The target is an ABM domain-containing protein.

Target sequence: MLIIEGWLHFAPGEIDKFAEAARIMVEATHQEEGCLHYSFARDMANPDILRIAERWTDDAALDAHLTSPHMAAFGAGLAQVERIGADIRLYNGDEVRRIM

Starting nanobody sequence: EVQLVESGGGLVQPGGSLRLSCAASGVTSDDYVMGWFRQAPGKGREFVATHVSYKKIERTNYADSVKGRFTISRDNAGNSVYLQMNSLRAEDTAVYYCLFGDFDNFFFGFGEAYWGQGTQVTVSS

This is the structural model for those sequences.
């Protein structure tokens, strides 16, 4: 299982310009084969940070996602807003157990 | 740095065809997105088509509104992308912009997406 987690740090006020593009991306990504989880959330401690959490079945599913039309549209949306930082990481791992 | 030059726009009748070209110079990455967006008067830029190169995987993607009518292709000898537009309709009238981004920079936040200056396509009787 592939796990992506991290954050995008937008310049002050820029994150709201991106909210619709982010919602469209999440909705489209939920339709993808091999998408186990996909979530964007605003950080409660810093309202200019967007948190990212994703789970994918395998490399083929993730590669299909990264080359999809909605990913291209999402990237174009990101290019139009000012960002000041990012840290996004890919892990390979398995669920040990569901806690809740 | 990266420079994009679009060409091939013009006036065409409904049902006609045009071929847009976008030449990119200064490209140094093997993993990238190139493509076309369009902007009609009074509207935002709209995704049209992309060509992606990622981990030697090459893919084309299309907006639903152009599938079956438009074809994106790439020049194997260089960093050029083309948009063949067939069966053109009045609603295809827009300024068409070429886009280039390094794959990681384009999707992960610190790079620059490069945009061309645009080429006008007008579909009118």
């Amino acid at each position: 299982m592939l796990i992506i987690e991290g954050w995008l740090h937008f310049a002050p006020g820029e994150i709201d310009k991106f909210a619709e593009a982010a919602r469209i991306m999440v909705e489209a990504t939920h339709q993808e084969e091999g998408c186990l989880h996909y979530s964007f959330a605003r950080d409660m401690a810093n309202p200019d940070i967007l948190r990212i959490a994703e789970r994918w079945t395998d490399d083929a599913a993730l590669d299909a996602h990264l080359t999809s039309p909605h990913m291209a549209a999402f990237g174009a949306g990101l290019a139009q807003v000012e960002r000041i930082g990012a840290d996004i990481r890919l892990y390979n791992g398995d669920e040990v157990r569901r806690i809740m | 740095e990266v420079q994009l030059v679009e060409s091939g726009g013009g006036l065409v009748q409904p049902g006609g065809s045009l071929r847009l070209s976008c030449a990119a110079s200064g490209v140094t990455s093997d993993d990238y997105v190139m493509g076309w967006f369009r902007q009609a008067p009074g509207k935002g830029r709209e995704f049209v088509a992309t060509h992606v190169s990622y981990k030697k995987i090459e893919r084309t993607n299309y907006a639903d509104s152009v599938k079956g009518r438009f074809t994106i292709s790439r020049d194997n000898a260089g960093n050029s992308v083309y948009l063949q537009m067939n069966s053109l309709r009045a609603e295809d009238t827009a300024v068409y912009y070429c886009l280039f981004g390094d794959f990681d920079n384009f999707f992960f936040g610190f790079g620059e997406a490069y945009w061309g200056q645009g080429t006008q396509v007008t579909v009118s009787s």

All structures and effects described here are computed predictions, judged at the binding interface, rather than measurements.

## Candidate 1: T50S and R59K

With T50S and R59K in CDR2 (numbering is sequential along each chain), predicted binding matches that of the parent sequence, meaning the best design so far. Thr50 rests against target Ala72, which the smaller serine only grazes. Lys59 keeps the arginine's packing against target Thr67 and adds a hydrogen bond. In CDR3, Phe108 leaves target Ile88 and Phe110 trades target Ala86 for Leu78. Gains and losses may cancel, and neither substitution is kept.

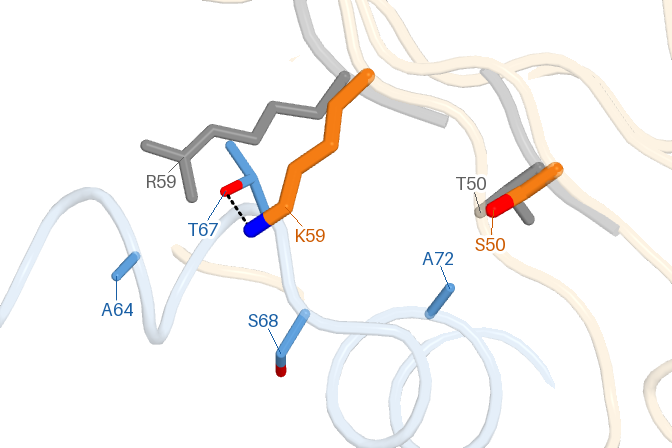
T50S and R59K near target Ala64, Thr67, Ser68 and Ala72, with old side chains gray, new ones orange and target residues blue. Throughout, dashed lines are the polar contacts of just the one model drawn; only those that persist from model to model count as bonds in the text.

## Candidate 2: G109F

The G109F variant is expected to keep the affinity of the parent sequence, which stays in place. In CDR3, the backbone hydrogen bond from Gly109 to target Arg83 gives way to a glancing contact. A new hydrogen bond from binder Arg59 to target Thr67 may compensate.

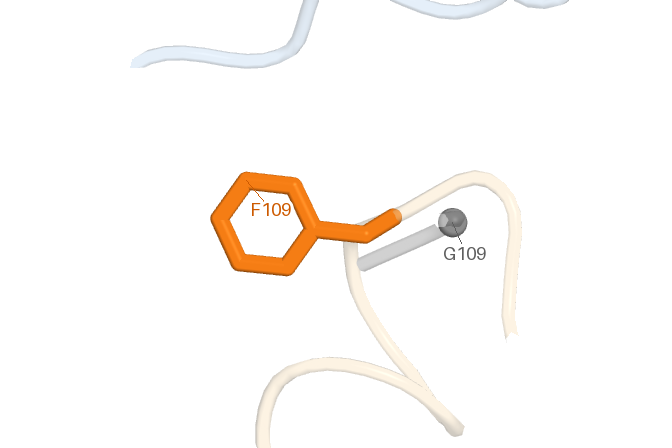
G109F, with the old binder laid onto the new pose and no target residue near enough to draw.

## Candidate 3: K55R

K55R in CDR2 leaves modelled target engagement comparable and is not adopted. Lys55 forms a salt bridge with target Asp63, while arginine's broader guanidinium group also reaches Asp59, a helical turn away. Binder Arg59 gains a hydrogen bond to target Thr67. These additions bring no clear benefit, perhaps because exposed polar groups must shed water to pair.

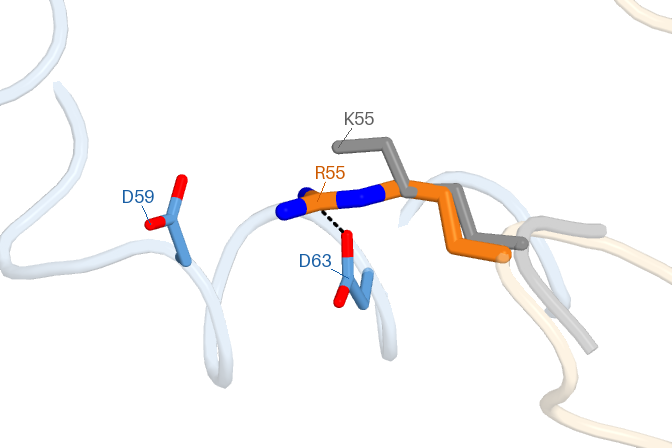
K55R beside target Asp59 and Asp63.

## Candidate 4: K55Y, R59W and F106Q

With K55Y and R59W in CDR2 and F106Q in CDR3, the predicted interaction suffers greatly, and the set is discarded. In the parent sequence, Lys55 pairs with target Asp63, Arg59 lies against Thr67 and Phe106 covers Gly75. The variant cannot be placed reliably, so its contacts are unknown. Losing positive charge beside an acidic helix is a plausible cause, though no substitution is isolated.

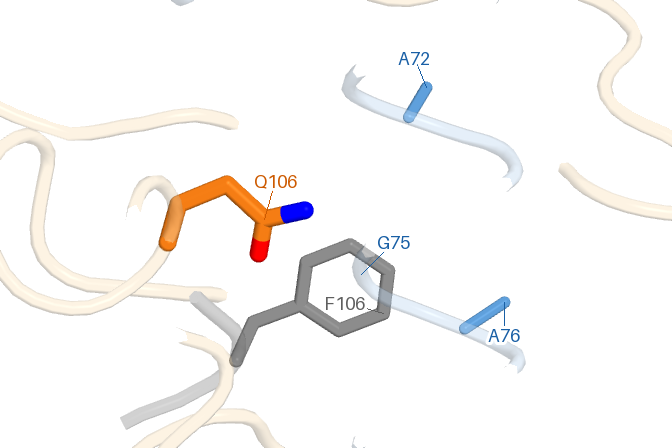
F106Q with target Ala72, Gly75 and Ala76.

## Candidate 5: K55Y, I57L and R59L

The affinity of the K55Y, I57L and R59L variant is estimated to be far lower than that of the parent sequence, which is retained. These CDR2 substitutions remove the lysine paired with target Asp63, the isoleucine skimming it and the arginine against target Thr67. No trustworthy binding geometry emerges. Charged side chains again become uncharged ones, suggesting that this loop depends on electrostatic complementarity.

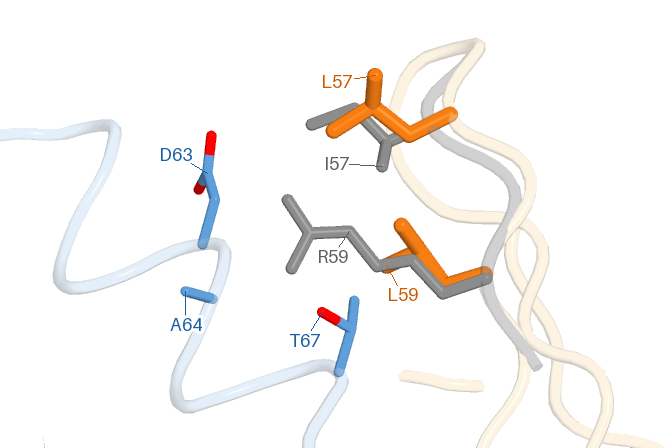
R59L and I57L, laid onto the earlier design's pose, with target Asp63, Ala64 and Thr67.

## Candidate 6: F110M

For F110M in CDR3, computed binding is essentially unchanged, and phenylalanine stays. Its ring sits against target Ala86, whereas the flexible methionine only brushes target Arg83. The Ala86 contact therefore seems to contribute little.

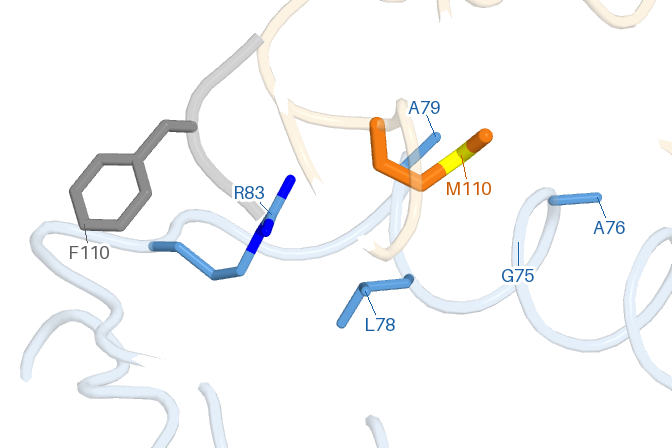
F110M near target Leu78, Ala79 and Arg83, with the old binder laid onto the new pose.

## Candidate 7: F103I

Set against the parent sequence, F103I is predicted to be equivalent and is not kept. Phe103 in CDR3 makes a hydrophobic contact with target Leu66, while the shorter, branched isoleucine finds no lasting partner. The ring appears dispensable in this setting.

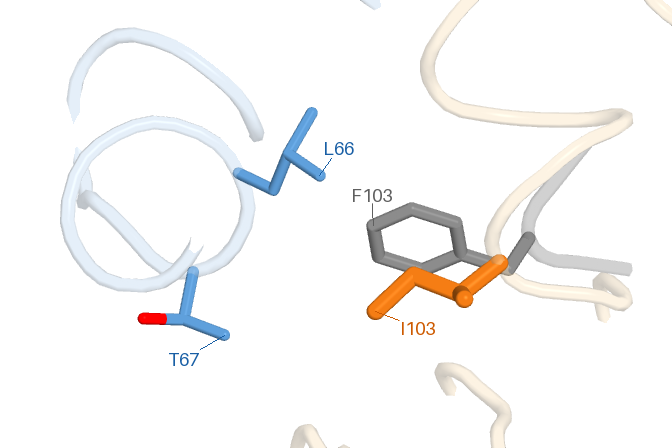
F103I with target Leu66 and Thr67.

## Candidate 8: F107P and F110Y

The CDR3 variant carrying F107P and F110Y is expected to retain the affinity of the parent sequence and does not replace it. Phe107 covers target Met71, Ala72 and Gly75, but proline merely grazes Ile88. Tyr110 loses the phenylalanine's contact with target Ala86 and finds no steady substitute.

The binder shifts, taking its Phe103 off target Leu66. In possible compensation, its Arg59 hydrogen-bonds to target Thr67 and the Ala64 backbone, and its Leu99 meets target Ala76.

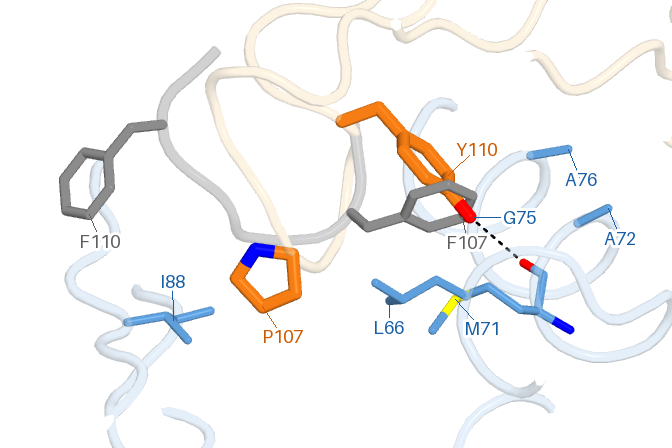
F107P and F110Y near target Met71, Ala72, Gly75 and Ile88, with the old binder laid onto the new pose.

## Candidate 9: T50R

T50R in CDR2 sharply reduces modelled target engagement and is rejected. Thr50 fits against target Ala72, and with arginine there the complex has no dependable arrangement. Since serine is tolerated in candidate 1, the likely explanation is that a long, charged side chain cannot be accommodated so close to a nonpolar helix surface.

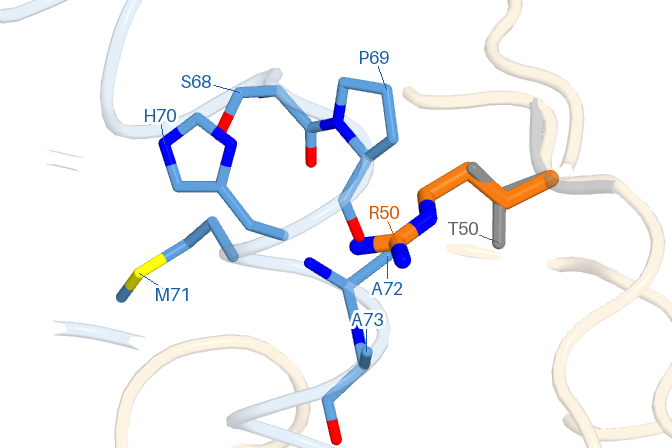
T50R, laid onto the earlier design's pose, with target residues Ser68 through Ala73.

## Candidate 10: G109S

The predicted interaction with the G109S variant is largely unaffected, so glycine remains in CDR3. Serine lacks the backbone hydrogen bond to target Arg83 and makes no stable contact, and binder Phe108 leaves target Ile88. Binder Phe110 now leans on Arg83 and binder Arg59 hydrogen-bonds to target Thr67, which may offset these losses.

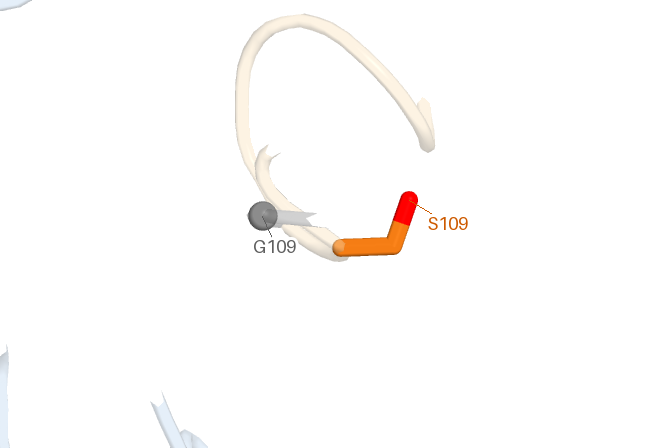
G109S, with the old binder laid onto the new pose and no target residue within drawing range.

## Candidate 11: F107N, F108P and G109L

With F107N, F108P and G109L in CDR3, affinity is estimated to be close to that of the parent sequence, which stands. Asn107 gives up the ring's contacts with target Met71, Ala72 and Gly75. Pro108 keeps the contact with target Ile88, and Leu109 exchanges the backbone bond to target Arg83 for packing against Met71. As the pose shifts, binder Phe106 and Phe110 leave target Gly75 and Ala86. The loop seems to have several arrangements of similar worth.

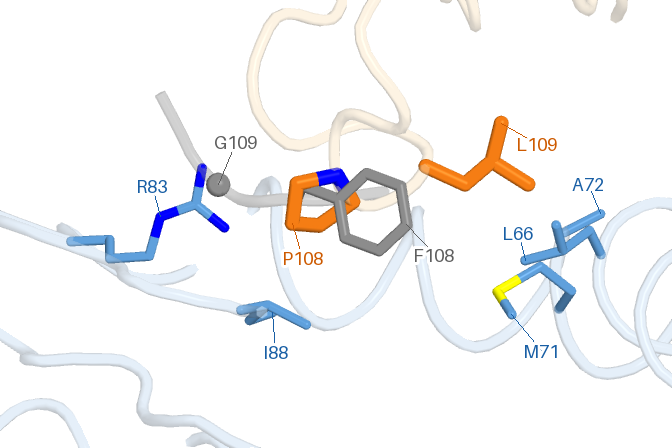
F108P and G109L with target Leu66, Met71, Arg83 and Ile88.

## Candidate 12: F103L, F106L and F110A

For F103L, F106L and F110A in CDR3, computed binding holds level, and none is carried forward. Leu103 loosens the contact with target Leu66, Leu106 still covers Gly75, and Ala110 skims Arg83 instead of resting on Ala86. The binder resettles: its Phe37 moves from target Ala76 to Ala73, its Leu99 reaches Ala72, and its Arg59 stops packing against Thr67. None of these CDR3 rings appears essential.

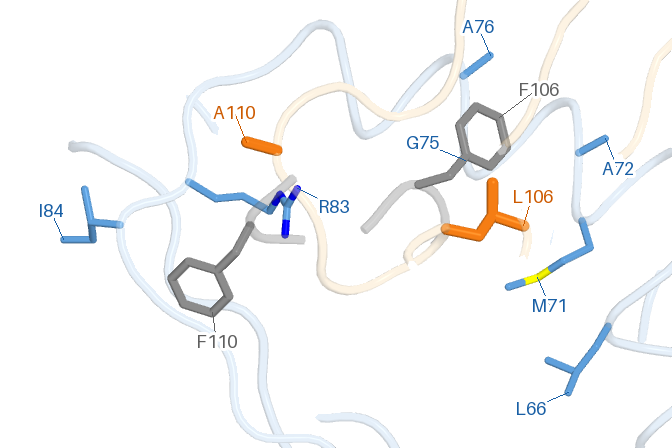
F106L and F110A with target Ala72, Gly75, Ala76 and Arg83.

## Candidate 13: F108V

F108V and the parent sequence are equivalent in predicted binding, so the substitution is dropped. Valine preserves this CDR3 position's contact with target Ile88, suggesting that a small hydrophobic group suffices against that strand.

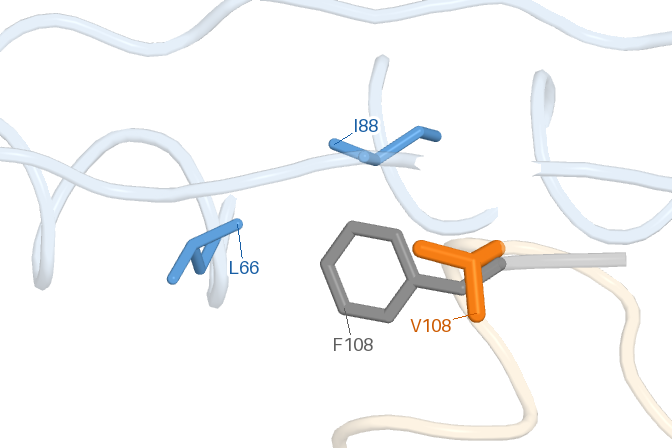
F108V with target Leu66 and Ile88.

## Candidate 14: Y54G, F103L and F106L

The variant with Y54G in CDR2 and F103L and F106L in CDR3 is expected to lose much of its affinity and is set aside. Tyr54 spans target Asp63, Leu66 and Thr67, while the phenylalanines touch Leu66 and Gly75. The variant's placement is too uncertain to assign contacts. Both leucines are tolerated in candidate 12, albeit alongside F110A, so removal of the broad tyrosine side chain is the likeliest cause.

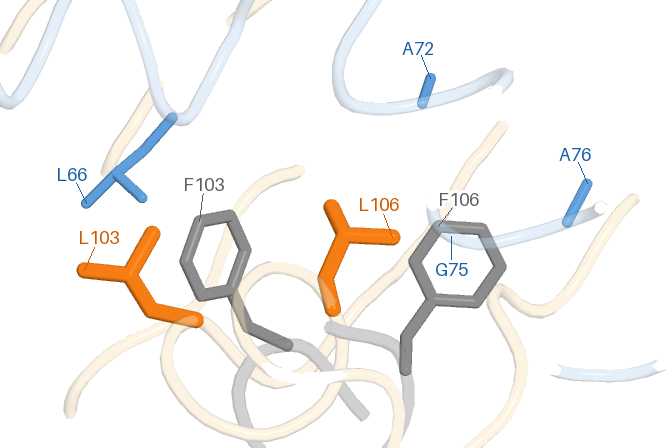
F103L and F106L with target Leu66, Ala72, Gly75 and Ala76.

## Candidate 15: K55T, F103L and F110G

Together, K55T in CDR2 and F103L and F110G in CDR3 greatly reduce modelled engagement, and the parent sequence is kept. The original residues meet target Asp63, Leu66 and Ala86 respectively, and the variant has no reliably defined position. Since Leu103 and a small residue at 110 are tolerated in candidate 12, suspicion falls on the lost Lys55 salt bridge, although glycine could also loosen CDR3.

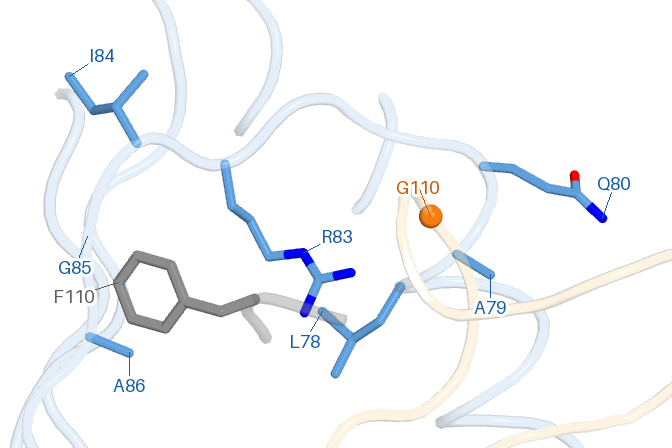
F110G, laid onto the earlier design's pose, with target Leu78, Arg83 and Ala86.

## Candidate 16: K55R and F103M

With K55R in CDR2 and F103M in CDR3, the predicted interaction benefits, and this candidate becomes the parent sequence. Arg55 keeps the lysine's salt bridge to target Asp63, lies against that residue and also pairs with Asp59. Met103 maintains the contact with target Leu66. Binder Arg59 gains hydrogen bonds to target Thr67 and the Ala64 backbone.

K55R alone is neutral in candidate 3, so the gain appears to need methionine, by itself or together with arginine. Its pliable chain may hold Leu66 while letting CDR2 settle more closely.

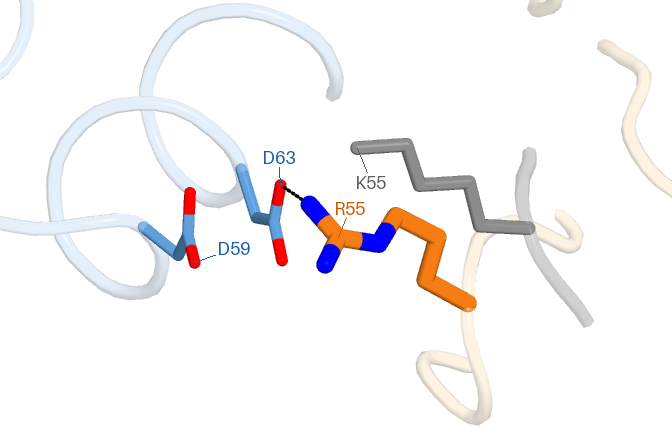
K55R with target Asp59 and Asp63.

## Candidate 17: F107S

The F107S variant's affinity is estimated to be near that of the new parent sequence, and it is not adopted. In this background neither phenylalanine nor serine at this CDR3 position touches the target steadily, which probably explains the indifference. Framework Phe37 and Trp115 gain contacts with target Ala73 and Ala76, while binder Phe47 and Tyr54 lose their packing against Ala73 and Asp63.

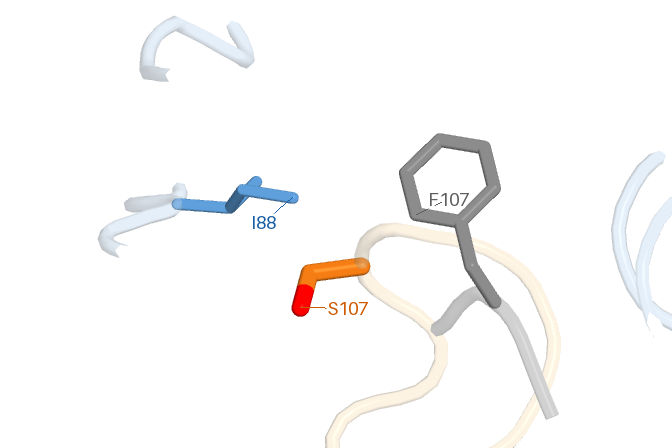
F107S near target Ile88, with the old binder laid onto the new pose.

## Candidate 18: G111L

For G111L in CDR3, computed binding improves, and leucine joins the parent sequence. Gly111 scarcely reaches target Arg83, whereas Leu111 forms a backbone hydrogen bond with it. The pose shifts, bringing binder Ile57 against target Thr67 and binder Phe107 against target Ile4 and Leu62, while binder Met103 leaves Leu66. Leucine may act indirectly, restricting a backbone that glycine leaves free and so repositioning the loop.

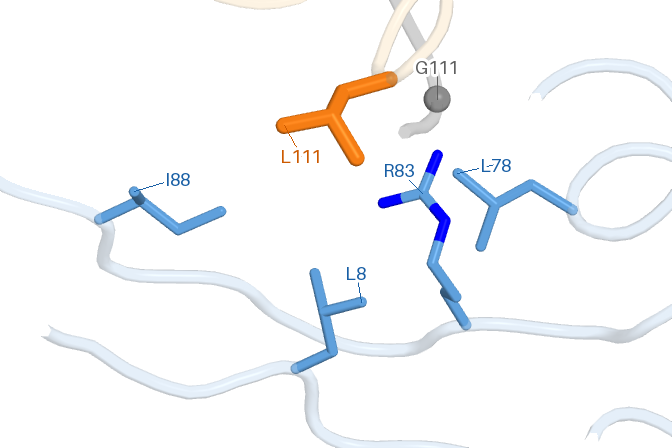
G111L near target Leu8, Leu78, Arg83 and Ile88, with the old binder laid onto the new pose.

## Candidate 19: F106R, F107S and F108P

Compared with the parent sequence, F106R, F107S and F108P in CDR3 give stronger predicted binding, and all are kept. Phe106 has no steady partner in that parent. Arg106 forms salt bridges with target Asp59 and Asp63, hydrogen-bonds to the Asp59 backbone and lies along Leu62. Ser107 relinquishes the ring's contacts with target Ile4, Leu62, Leu66 and Leu90, and Pro108 retains target Leu66 and Met71 but not Ile88.

Binder Tyr54 gains a hydrogen bond to target Asp63, binder Met103 returns to Leu66, and binder Arg59 loses its bond to the Ala64 backbone. Added charge pairing plausibly outweighs the lost hydrophobic contact, but the credit belongs to the substitutions as a set.

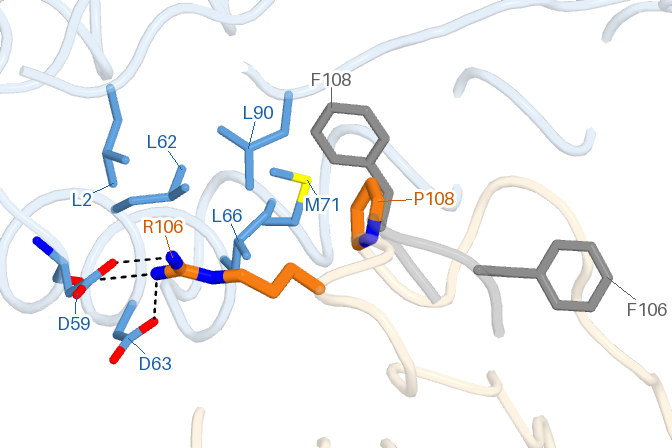
F106R and F108P with target Asp59, Leu62, Asp63, Leu66 and Met71.

## The resulting design and its interface

The best design is candidate 19, which carries K55R, F103M, F106R, F107S, F108P and G111L. It is predicted to bind far better than the starting nanobody, through a confidently modelled interface.

Final sequence: EVQLVESGGGLVQPGGSLRLSCAASGVTSDDYVMGWFRQAPGKGREFVATHVSYRKIERTNYADSVKGRFTISRDNAGNSVYLQMNSLRAEDTAVYYCLFGDMDNRSPGFLEAYWGQGTQVTVSS

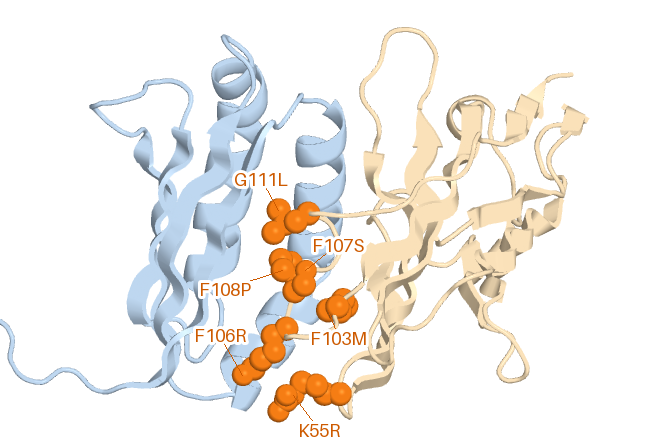
The whole final complex, with the target pale blue, the binder pale orange and side chains that differ from the start as orange spheres.

The predictions favor a binder that brings positive charge to the helical patch of target Asp59 and Asp63, with a basic residue at binder position 55 and, alongside Ser107 and Pro108, arginine at 106. Nearby, they favor a broad aromatic side chain at 54 across target Asp63, Leu66 and Thr67, with hydrogen-bond donors at binder 59 and 61 facing Thr67.

Nonpolar groups cover the adjoining surface. Binder Met103 and Pro108 meet target Leu66, Phe110 lies over target Met71, Ala72 and Gly75, and framework Phe37, Phe47 and Trp115 line the target's alanine-rich helix. Leucine is favored over glycine at binder 111, where a backbone hydrogen bond engages target Arg83.

The predictions disfavor a long, charged residue at binder 50. They also argue against neutralizing position 55 or stripping the side chain from 54, although that evidence comes from combined substitutions. Aromatic bulk in CDR3 is largely negotiable, so the favored course is to preserve the shape and charge of CDR2 while adapting CDR3 around it.